# Substitutions in a nanobody against a Synechococcales tetratricopeptide repeat protein

The target is a tetratricopeptide repeat protein from Synechococcales: MSRDDCLREVTLDRLEEQIAVCDKVVAAYPDDPGPRNERYLLHSLAGNDEQACEDLREALRLAERLPEDELDAQLRSDLEVRRELCAEGPLTSPPTPPAPSP

The starting nanobody, numbered sequentially along its chain, is: QVQLQESGGGLVQAGSSLRLACAATGSVSRINSTGWYRQAPGKQRGMVAIILSEGTTAYADSVKGRFTISRDNAKNTVYLQMNSLKPEDTATYYCHANTGPTAMSRDEKYNYWGQGTQVTVSS

Computed backbone of the complex, before any changes:
């Protein structure tokens, strides 16, 4: 299982399959914030808001424990921007479908 | 507050191309994702393509390889280039934007829709 397998193939129709691949990557690299940040993206696209924000919070926690020079600068920047997004309260409603035409 | 305006729809023959545009105004810096949905008569509305603020794109299987989503940040406009159009692509196409913590955040306050533009592909 390669560290880069989380986002190998992303289609809107098969997000659950790619999430299952990424579950194995996260399990193989449990201390790496990268796979968690990538699974956030997959859950985010799938409408799995609680799981997405759980992964983001864990990615932030893991990143805080790494030396500054071991964390990719782009990943660090992404996590800082994203930290406040999931802190705004519970994501409790299902996704609203696109507005119907009359 | 975000406003979305679609353009570029029309009636074309199978095999033709069209380019849809979705111009965003208002609090555009808050947009986390922009995407296109479509709904044909008698069908459920479905996602076609999405682009995230950091540039990640994703497509439905039925359009992958034929449609390309892109963004012009200077114009705050997202495009859907539709090539090799088929009659089954006939639908009303809607632009959608999400300003929430995820690309598909569920709260209605994060979700913005355009009015839709018709694409009709004749055989």
């Amino acid at each position: 299982m390669s560290r880069d397998d989380c986002l190998r193939e992303v289609t809107l129709d098969r997000l659950e399959e790619q999430i299952a691949v990424c579950d194995k990557v996260v399990a193989a690299y449990p201390d790496d914030p990268g796979p968690r940040n990538e699974r956030y993206l997959l859950h985010s696209l799938a409408g799995n808001d609680e799981q997405a924000c759980e992964d983001l919070r864990e990615a932030l926690r893991l990143a805080e424990r790494l030396p500054e020079d071991e964390l990719d600068a782009q990943l660090r920047s992404d996590l800082e921007v994203r930290r406040e997004l999931c802190a705004e309260g519970p994501l409790t409603s299902p996704p609203t479908p696109p507005a119907p035409s009359p | 507050q975000v406003q979305l305006q679609e353009s570029g729809g029309g009636l074309v023959q199978a095999g033709s191309s069209l380019r849809l545009a979705c111009a965003a105004t208002g609090s555009v810096s808050r947009i986390n994702s922009t995407g296109w949905y479509r709904q044909a008569p008698g069908k459920q509305r479905g996602m076609v393509a999405i682009i995230l603020s950091e540039g990640t794109t994703a497509y439905a299987d039925s359009v992958k390889g034929r449609f390309t989503i892109s963004r012009d940040n200077a114009k705050n406009t997202v495009y859907l280039q539709m090539n090799s159009l088929k009659p089954e692509d006939t639908a009303t196409y809607y632009c959608h934007a999400n300003t929430g913590p995820t690309a598909m955040s569920r709260d209605e306050k994060y979700n913005y829709w355009g009015q839709g533009t018709q694409v009709t592909v004749s055989s």

Every structure and binding outcome here is a computed prediction, and none has been measured in an experiment.

1. Does Glu54Tyr damage the interface between binder and target? No, binding is predicted to hold at about the starting level. Glu54, in the binder's CDR2, forms a salt bridge with the target's Arg82. Tyrosine gives up that charge pairing and instead lays its ring against the target's Val81, Arg82 and Leu85. The new packing seems roughly to repay the lost salt bridge. With nothing gained overall, the starting sequence remains the best design so far.

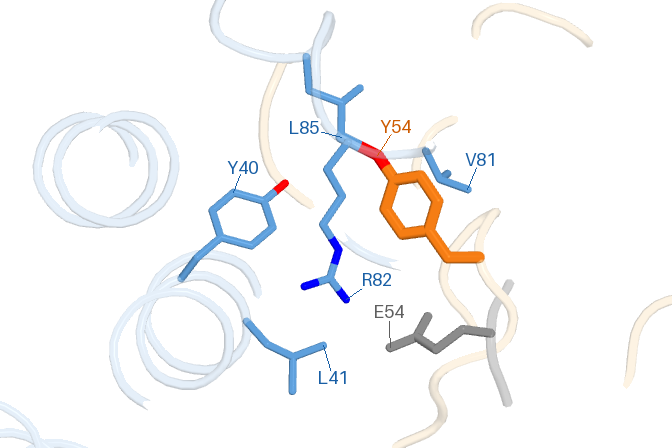
Glu54Tyr near the target's Val81, Arg82 and Leu85, with the old side chain in gray, the new one in orange and target residues in blue. In every panel, a dashed line is a polar contact in that particular model; the text counts only contacts that most of the models share.

2. After Tyr59Val, does binding go down? No, the prediction stays about level. This CDR2 residue makes a backbone-to-backbone hydrogen bond with the target's Leu12, and valine makes it too, as one might expect of a bond that uses no side-chain atoms. Elsewhere, the binder's Leu52 and Glu54 settle against the target's Leu45 and Leu41, respectively, while its Met104 loses a backbone bond to the target's Ser44. The substitution is not carried forward.

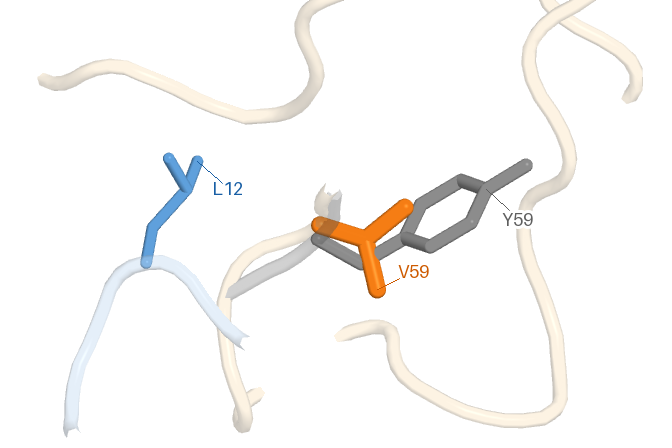
Tyr59Val beside the target's Leu12.

3. Should we keep Thr102Asp or drop it? Drop it, because predicted binding suffers. Thr102, in CDR3, rests against the target's Tyr40 and Ser44 and hydrogen-bonds to its Asp49. Aspartate bonds to Tyr40 and Ser44 and touches Leu85, but the link to Asp49 is gone, plausibly because the two negative charges repel. The binder shifts, and its Pro101 and Ala103 lose their backbone bonds to the target. New contacts from the binder's Lys64 to the target's Glu9 and Thr11 do not make up the difference.

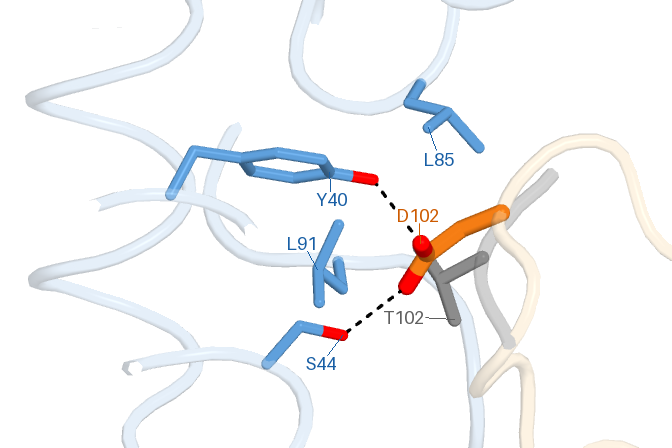
Thr102Asp near the target's Tyr40, Ser44 and Leu85, with the old binder laid onto the new pose.

4. If we passed over Tyr59Ile, would we miss a better binder? No, it is predicted to bind about as well as the starting design, which we retain. Like tyrosine and valine, isoleucine keeps the backbone bond with the target's Leu12. The binder's Leu52 and Glu54 again pick up contacts with the target's Leu45 and Leu41. Taken together, these variants suggest that position 59 contributes through its main chain and has little need of an aromatic ring.

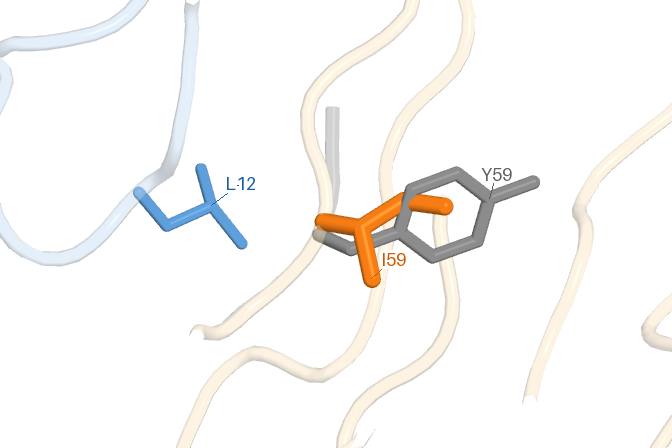
Tyr59Ile next to the target's Leu12.

5. Does Thr102His cost us anything? Yes, the predicted loss of binding is large, and we keep threonine. The variant cannot be placed on the target with confidence, so there are no reliable new contacts to read. We can only reason from the old ones: threonine fits against the target's Tyr40 and Ser44 while offering a hydroxyl to Asp49. Histidine can also form hydrogen bonds, but its ring is probably too bulky to reproduce that arrangement.

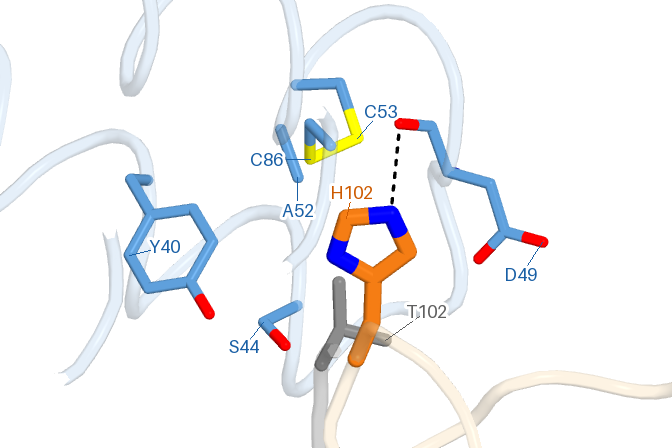
Thr102His among the target's Tyr40, Ser44, Asp49 and Cys86.

6. Will Glu108Pro let the binder engage the target more strongly? No, the modelled binding is about as strong as before. Glu108 lies in CDR3 but has no lasting contact with the target, and neither does proline. The loop appears to tolerate proline's restricted backbone here. The binder's Leu52 and Glu54 once more gain contacts with the target's Leu45 and Leu41, without a clear benefit, and the substitution is set aside.

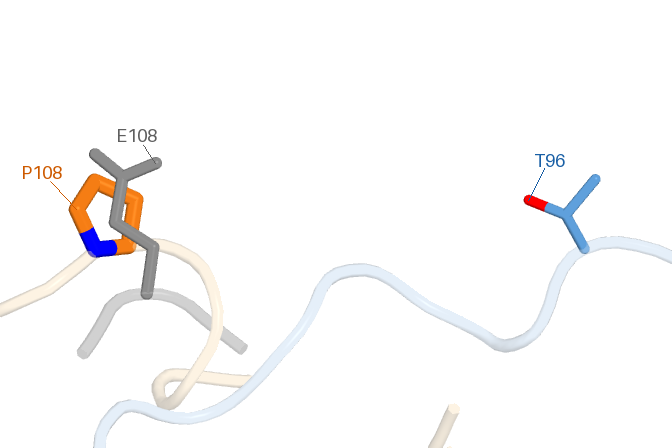
Glu108Pro, shown with the target's Thr96.

7. Does Glu108Gly weaken the interface? No, binding likely holds in the model. Glycine, like the glutamate it replaces, stays out of steady contact with the target. Since the most flexible residue and the most constrained one give much the same result, position 108 seems to matter little for either contact or loop shape. The starting sequence is still the best design so far.

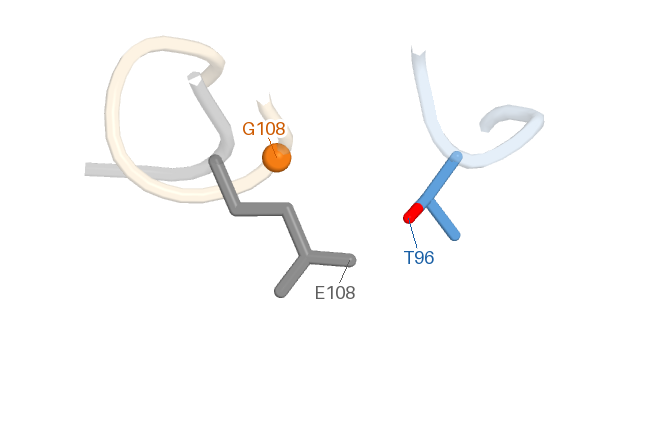
Glu108Gly, shown with the target's Thr96.

8. Does binding fall after Pro101Leu? Yes, it is predicted to fall, so proline stays. In CDR3, Pro101 lies against the target's Leu85 and Cys86, and its backbone bonds to Tyr40. Leucine reaches the target's Tyr40, Cys53 and Cys86 and makes backbone bonds to Tyr40 and Ser44. The rest of the loop loosens, however: the binder's Ala103 no longer packs against the target's Ser44, Met104 loses its backbone bond to that serine, and Arg106 loses its bond to the target's Gly47. Proline may be holding CDR3 in a shape that serves those neighbors.

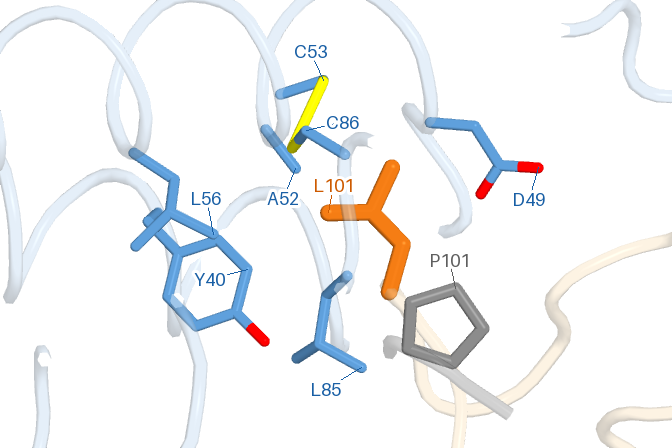
Pro101Leu near the target's Tyr40, Cys53, Leu85 and Cys86.

9. Is Ser105Leu one to keep or to drop? It is one to drop, since predicted binding suffers badly. Ser105, in CDR3, only grazes the target's Asp49, yet with leucine no dependable binding arrangement emerges. So light a contact hardly explains the size of the loss. One possibility is that a bulky, nonpolar side chain cannot be accommodated beside the charged aspartate, where a small, polar one can.

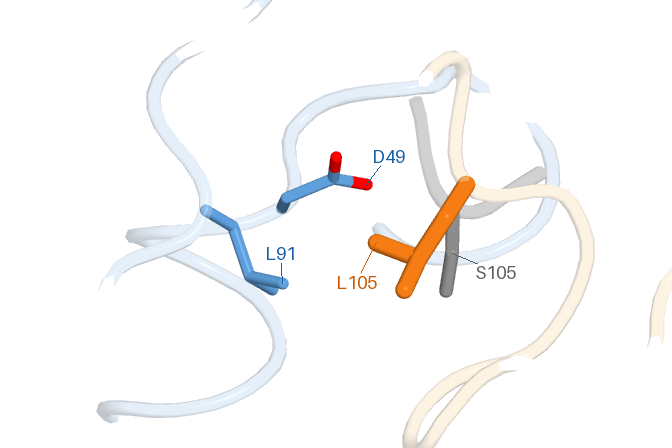
Ser105Leu near the target's Asp49 and Leu91, with the variant laid onto the earlier design's pose.

10. Would leaving out Ile50Trp mean missing a better binder? No, predicted binding declines steeply, and we do leave it out. Ile50, in CDR2, makes a hydrophobic contact with the target's Leu45. With tryptophan, the position of the binder on the target becomes uncertain. Both side chains are hydrophobic, so the likely problem is size and shape: the broad indole ring may not fit a space that isoleucine already fills.

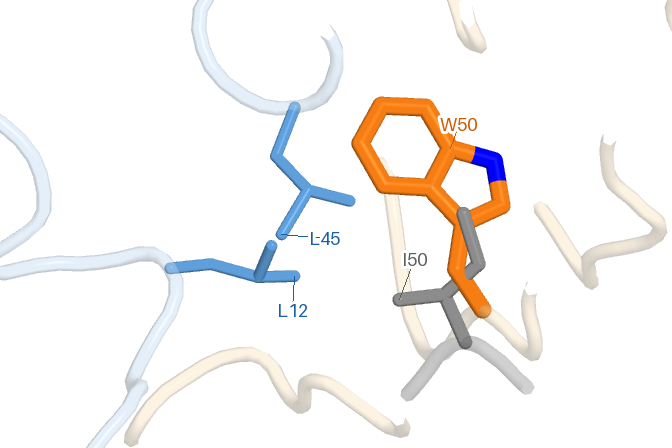
Ile50Trp near the target's Leu12 and Leu45.

11. Do we give up any binding with Thr56Tyr? No, the predicted gain is large. Thr56, in CDR2, makes no consistent contact with the target, whereas the longer tyrosine reaches the target's Leu41 and packs against it. An aromatic ring is well suited to covering a leucine, and the gain probably comes from burying that nonpolar surface without sacrificing an existing contact. This variant becomes the best design so far, and Tyr56 is carried forward.

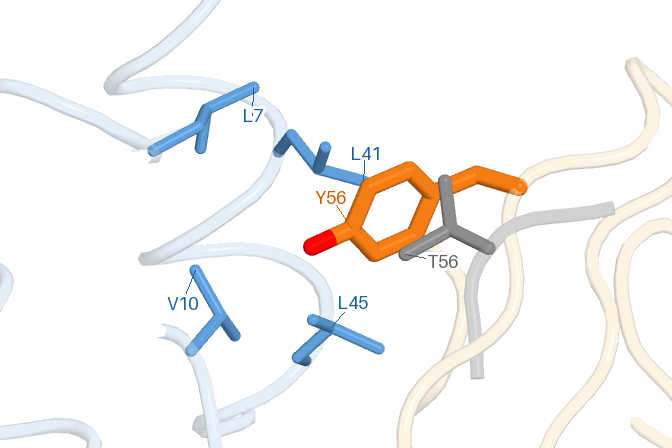
Thr56Tyr near the target's Leu7, Val10, Leu41 and Leu45.

12. Will Met104Leu make the binder hold the target more tightly? No, it is expected to bind about as tightly as the Tyr56 design. Met104, in CDR3, lies against the target's Leu45 and shares a backbone bond with its Ser44. Leucine keeps the hydrophobic contact but loses that bond, while the binder's Lys64 gains one to the backbone of the target's Val10. Either nonpolar side chain seems able to cover Leu45, and we stay with methionine.

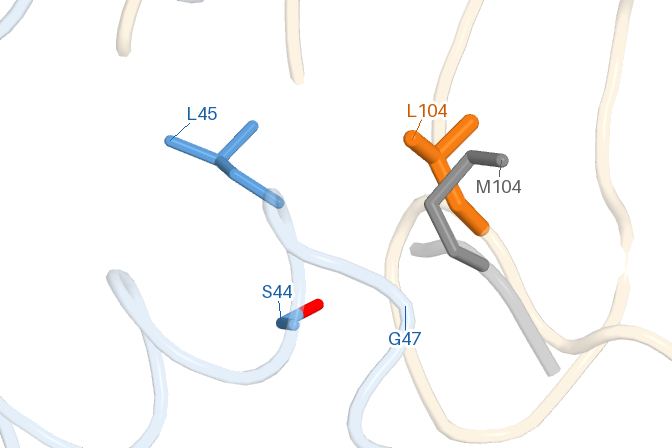
Met104Leu beside the target's Ser44, Leu45 and Gly47.

13. Does Ser53Phe harm the interface? No, it is predicted to benefit binding. Ser53, in CDR2, only brushes the target's Val81. Phenylalanine packs against Val81 and also against Leu91, Pro94 and Pro95 in the target's proline-rich tail, all nonpolar surfaces that suit an aromatic ring. The binder moves, and its Pro101 loses the backbone bond to the target's Tyr40. In return, the binder's Ser105 bonds to the target's Asp49, and its Arg106 bonds to Asn48 and the Ala46 backbone. Both the ring's packing and these polar contacts may contribute. The variant, with Phe53 and Tyr56, is now the best design so far.

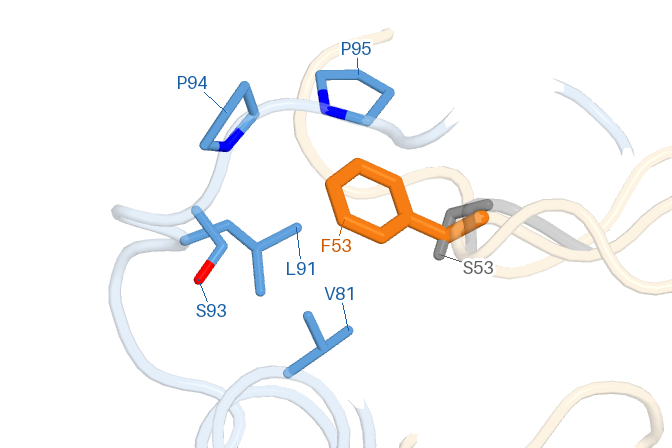
Ser53Phe near the target's Val81, Leu91, Pro94 and Pro95, with the old binder laid onto the new pose.

14. With Tyr110Val, does binding go down? Yes, the computed binding falls below that of the best design so far. Tyr110, in CDR3, hydrogen-bonds to the target's Glu88. Valine is short, has no hydroxyl and makes no stable contact. The binder shifts, and its Phe53 trades the target's Leu91 for Leu85, while its Pro101 takes up Leu91. The bond to Glu88 may therefore help to set the binder's orientation, and we keep tyrosine.

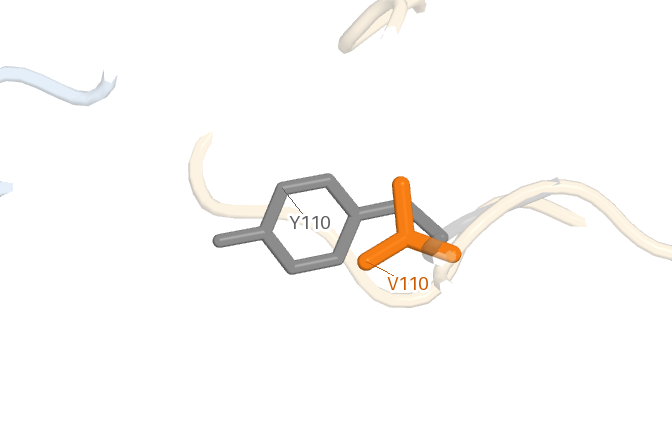
Tyr110Val, with the old binder laid onto the new pose and no target residue close enough to be drawn.

15. Would we keep Tyr110Ser or drop it? We would drop it, as binding is predicted to weaken. Serine has a hydroxyl, but it does not reproduce tyrosine's bond to the target's Glu88 or find another steady partner. In the shifted complex, the binder's Phe53 leaves the target's Leu91 and Pro95, and its Arg106 lets go of Asn48, although its Pro101 regains the bond to Tyr40. Together with valine, this suggests that the position needs both a hydrogen-bond donor and the length to deliver it.

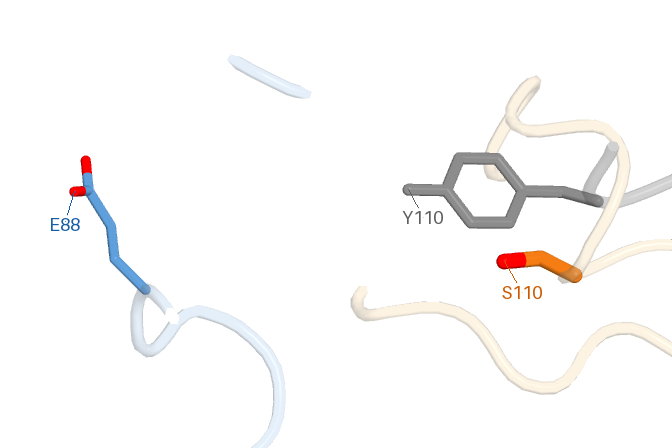
Tyr110Ser, shown with the target's Glu88.

16. If we discarded Arg30His, would a better binder go with it? No, predicted binding declines, so arginine stays. Arg30, in CDR1, bonds to the backbone of the target's Leu85 and lies along its Glu88 and Leu91. Histidine, shorter and mostly uncharged, keeps none of these contacts, probably for lack of reach. The binder changes position and restores the bond from its Pro101 to the target's Tyr40. However, its Phe53 comes away from the target's Leu91 and Pro95, and its Arg106 from the Ala46 backbone.

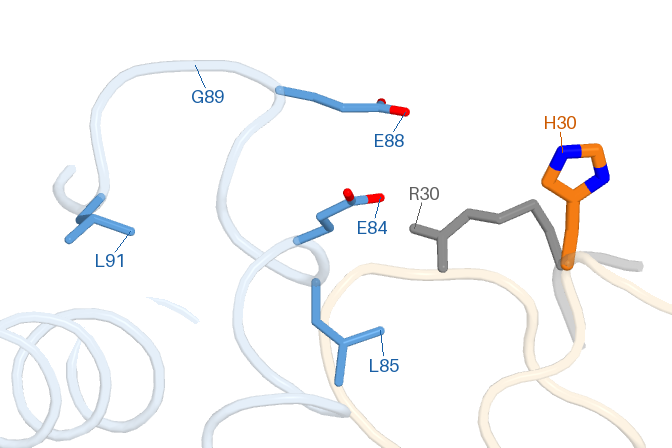
Arg30His near the target's Leu85, Glu88 and Leu91.

17. Is there a price for Thr102Tyr? Yes, much of the predicted binding is lost, and the variant is discarded. In the best design so far, Thr102 sits against the target's Ser44 and Asp49 and bonds to the latter. Tyrosine spreads over the target's Tyr40, Ser44, Asp49, Ala52, Cys53, Cys86 and Leu91, but without that hydrogen bond. The binder is displaced: its Ala103 gains the target's Leu45, but its Ser105 loses the bond to Asp49 and its Phe53 loses Leu91 and Pro95. Touching more of the target is evidently not enough. Aspartate, histidine and tyrosine all fare worse than threonine, which points to a need for a small, neutral partner for Asp49.

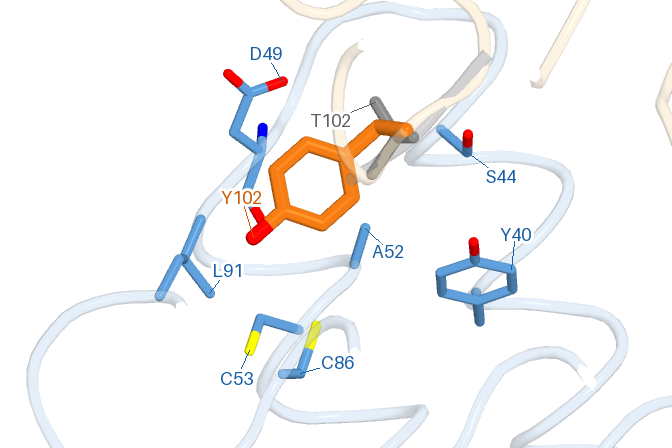
Thr102Tyr among the target's Tyr40, Ser44, Asp49, Cys86 and Leu91, with the old binder laid onto the new pose.

18. Will Leu52Ile let the binder engage the target more strongly? No, the prediction is that it binds less strongly, so we retain leucine. Leu52, in CDR2, packs against the target's Leu45, whereas isoleucine only skims Leu41 and Leu45. The binder shifts, bringing its Glu54 against the target's Arg82 but taking its Phe53 off Leu91 and Pro95. Leucine and isoleucine have the same atoms, but isoleucine branches closer to the backbone, which may spoil the fit and disturb the phenylalanine next door.

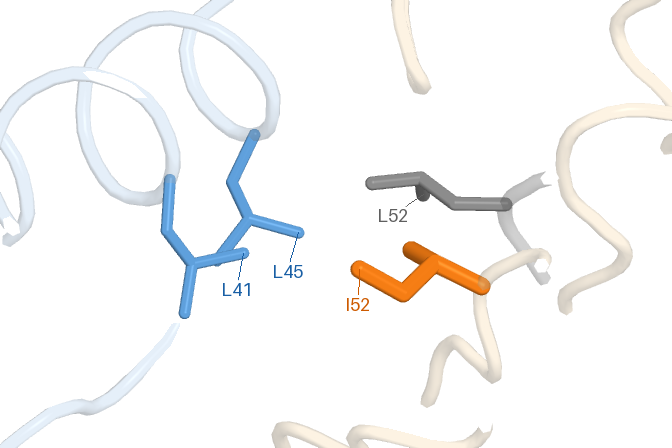
Leu52Ile beside the target's Leu41 and Leu45.

Which design comes out best overall? It is Ser53Phe+Thr56Tyr, which has a confidently modelled interface and is predicted to bind far better than the starting nanobody.

Its sequence is: QVQLQESGGGLVQAGSSLRLACAATGSVSRINSTGWYRQAPGKQRGMVAIILFEGYTAYADSVKGRFTISRDNAKNTVYLQMNSLKPEDTATYYCHANTGPTAMSRDEKYNYWGQGTQVTVSS

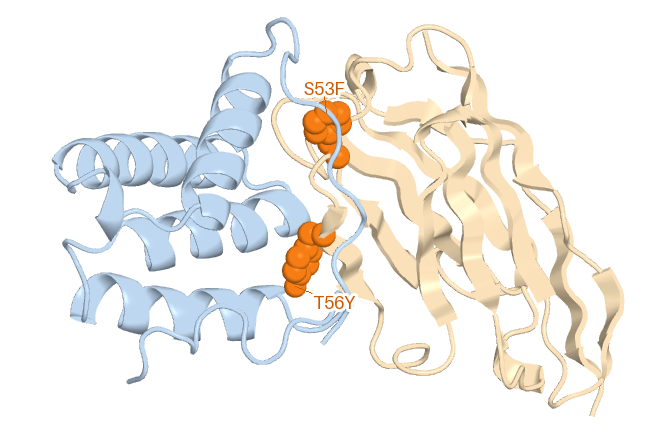
The whole final complex, with the target in pale blue, the binder in pale orange and the side chains of Phe53 and Tyr56 as orange spheres.

What, then, does this target want from a binder? The predictions favor a CDR2 that covers its nonpolar surfaces. Both gains come from placing an aromatic ring where a small polar residue made little or no contact: the binder's Tyr56 on the target's Leu41, and Phe53 on Val81, Leu91, Pro94 and Pro95. Where packing already exists, shape appears to matter, with the binder's Ile50 and Leu52 preferred against the target's Leu45 over tryptophan and isoleucine, respectively.

In CDR3, the predictions favor proline at 101 and small hydroxyl-bearing residues at 102 and 105, facing the target's Asp49. They also favor long hydrogen-bond donors around the target's Leu85 and Glu88, supplied by the binder's Arg30 and Tyr110. The binder's Arg106 bonds to the target's Ala46, Gly47 and Asn48, and its framework Asp61 pairs with Arg14, though neither position is tested by substitution. There is more freedom at binder positions 54, 59, 104 and 108, where the replacements tried leave predicted binding about the same.

The predictions argue against bulk at binder positions 50, 102 and 105, a negative charge at 102, and shorter side chains at 30 and 110. They also argue for watching the whole interface after each substitution, because every weaker variant of the final design loses the contact between the binder's Phe53 and the target's Leu91, even when the change lies in another loop.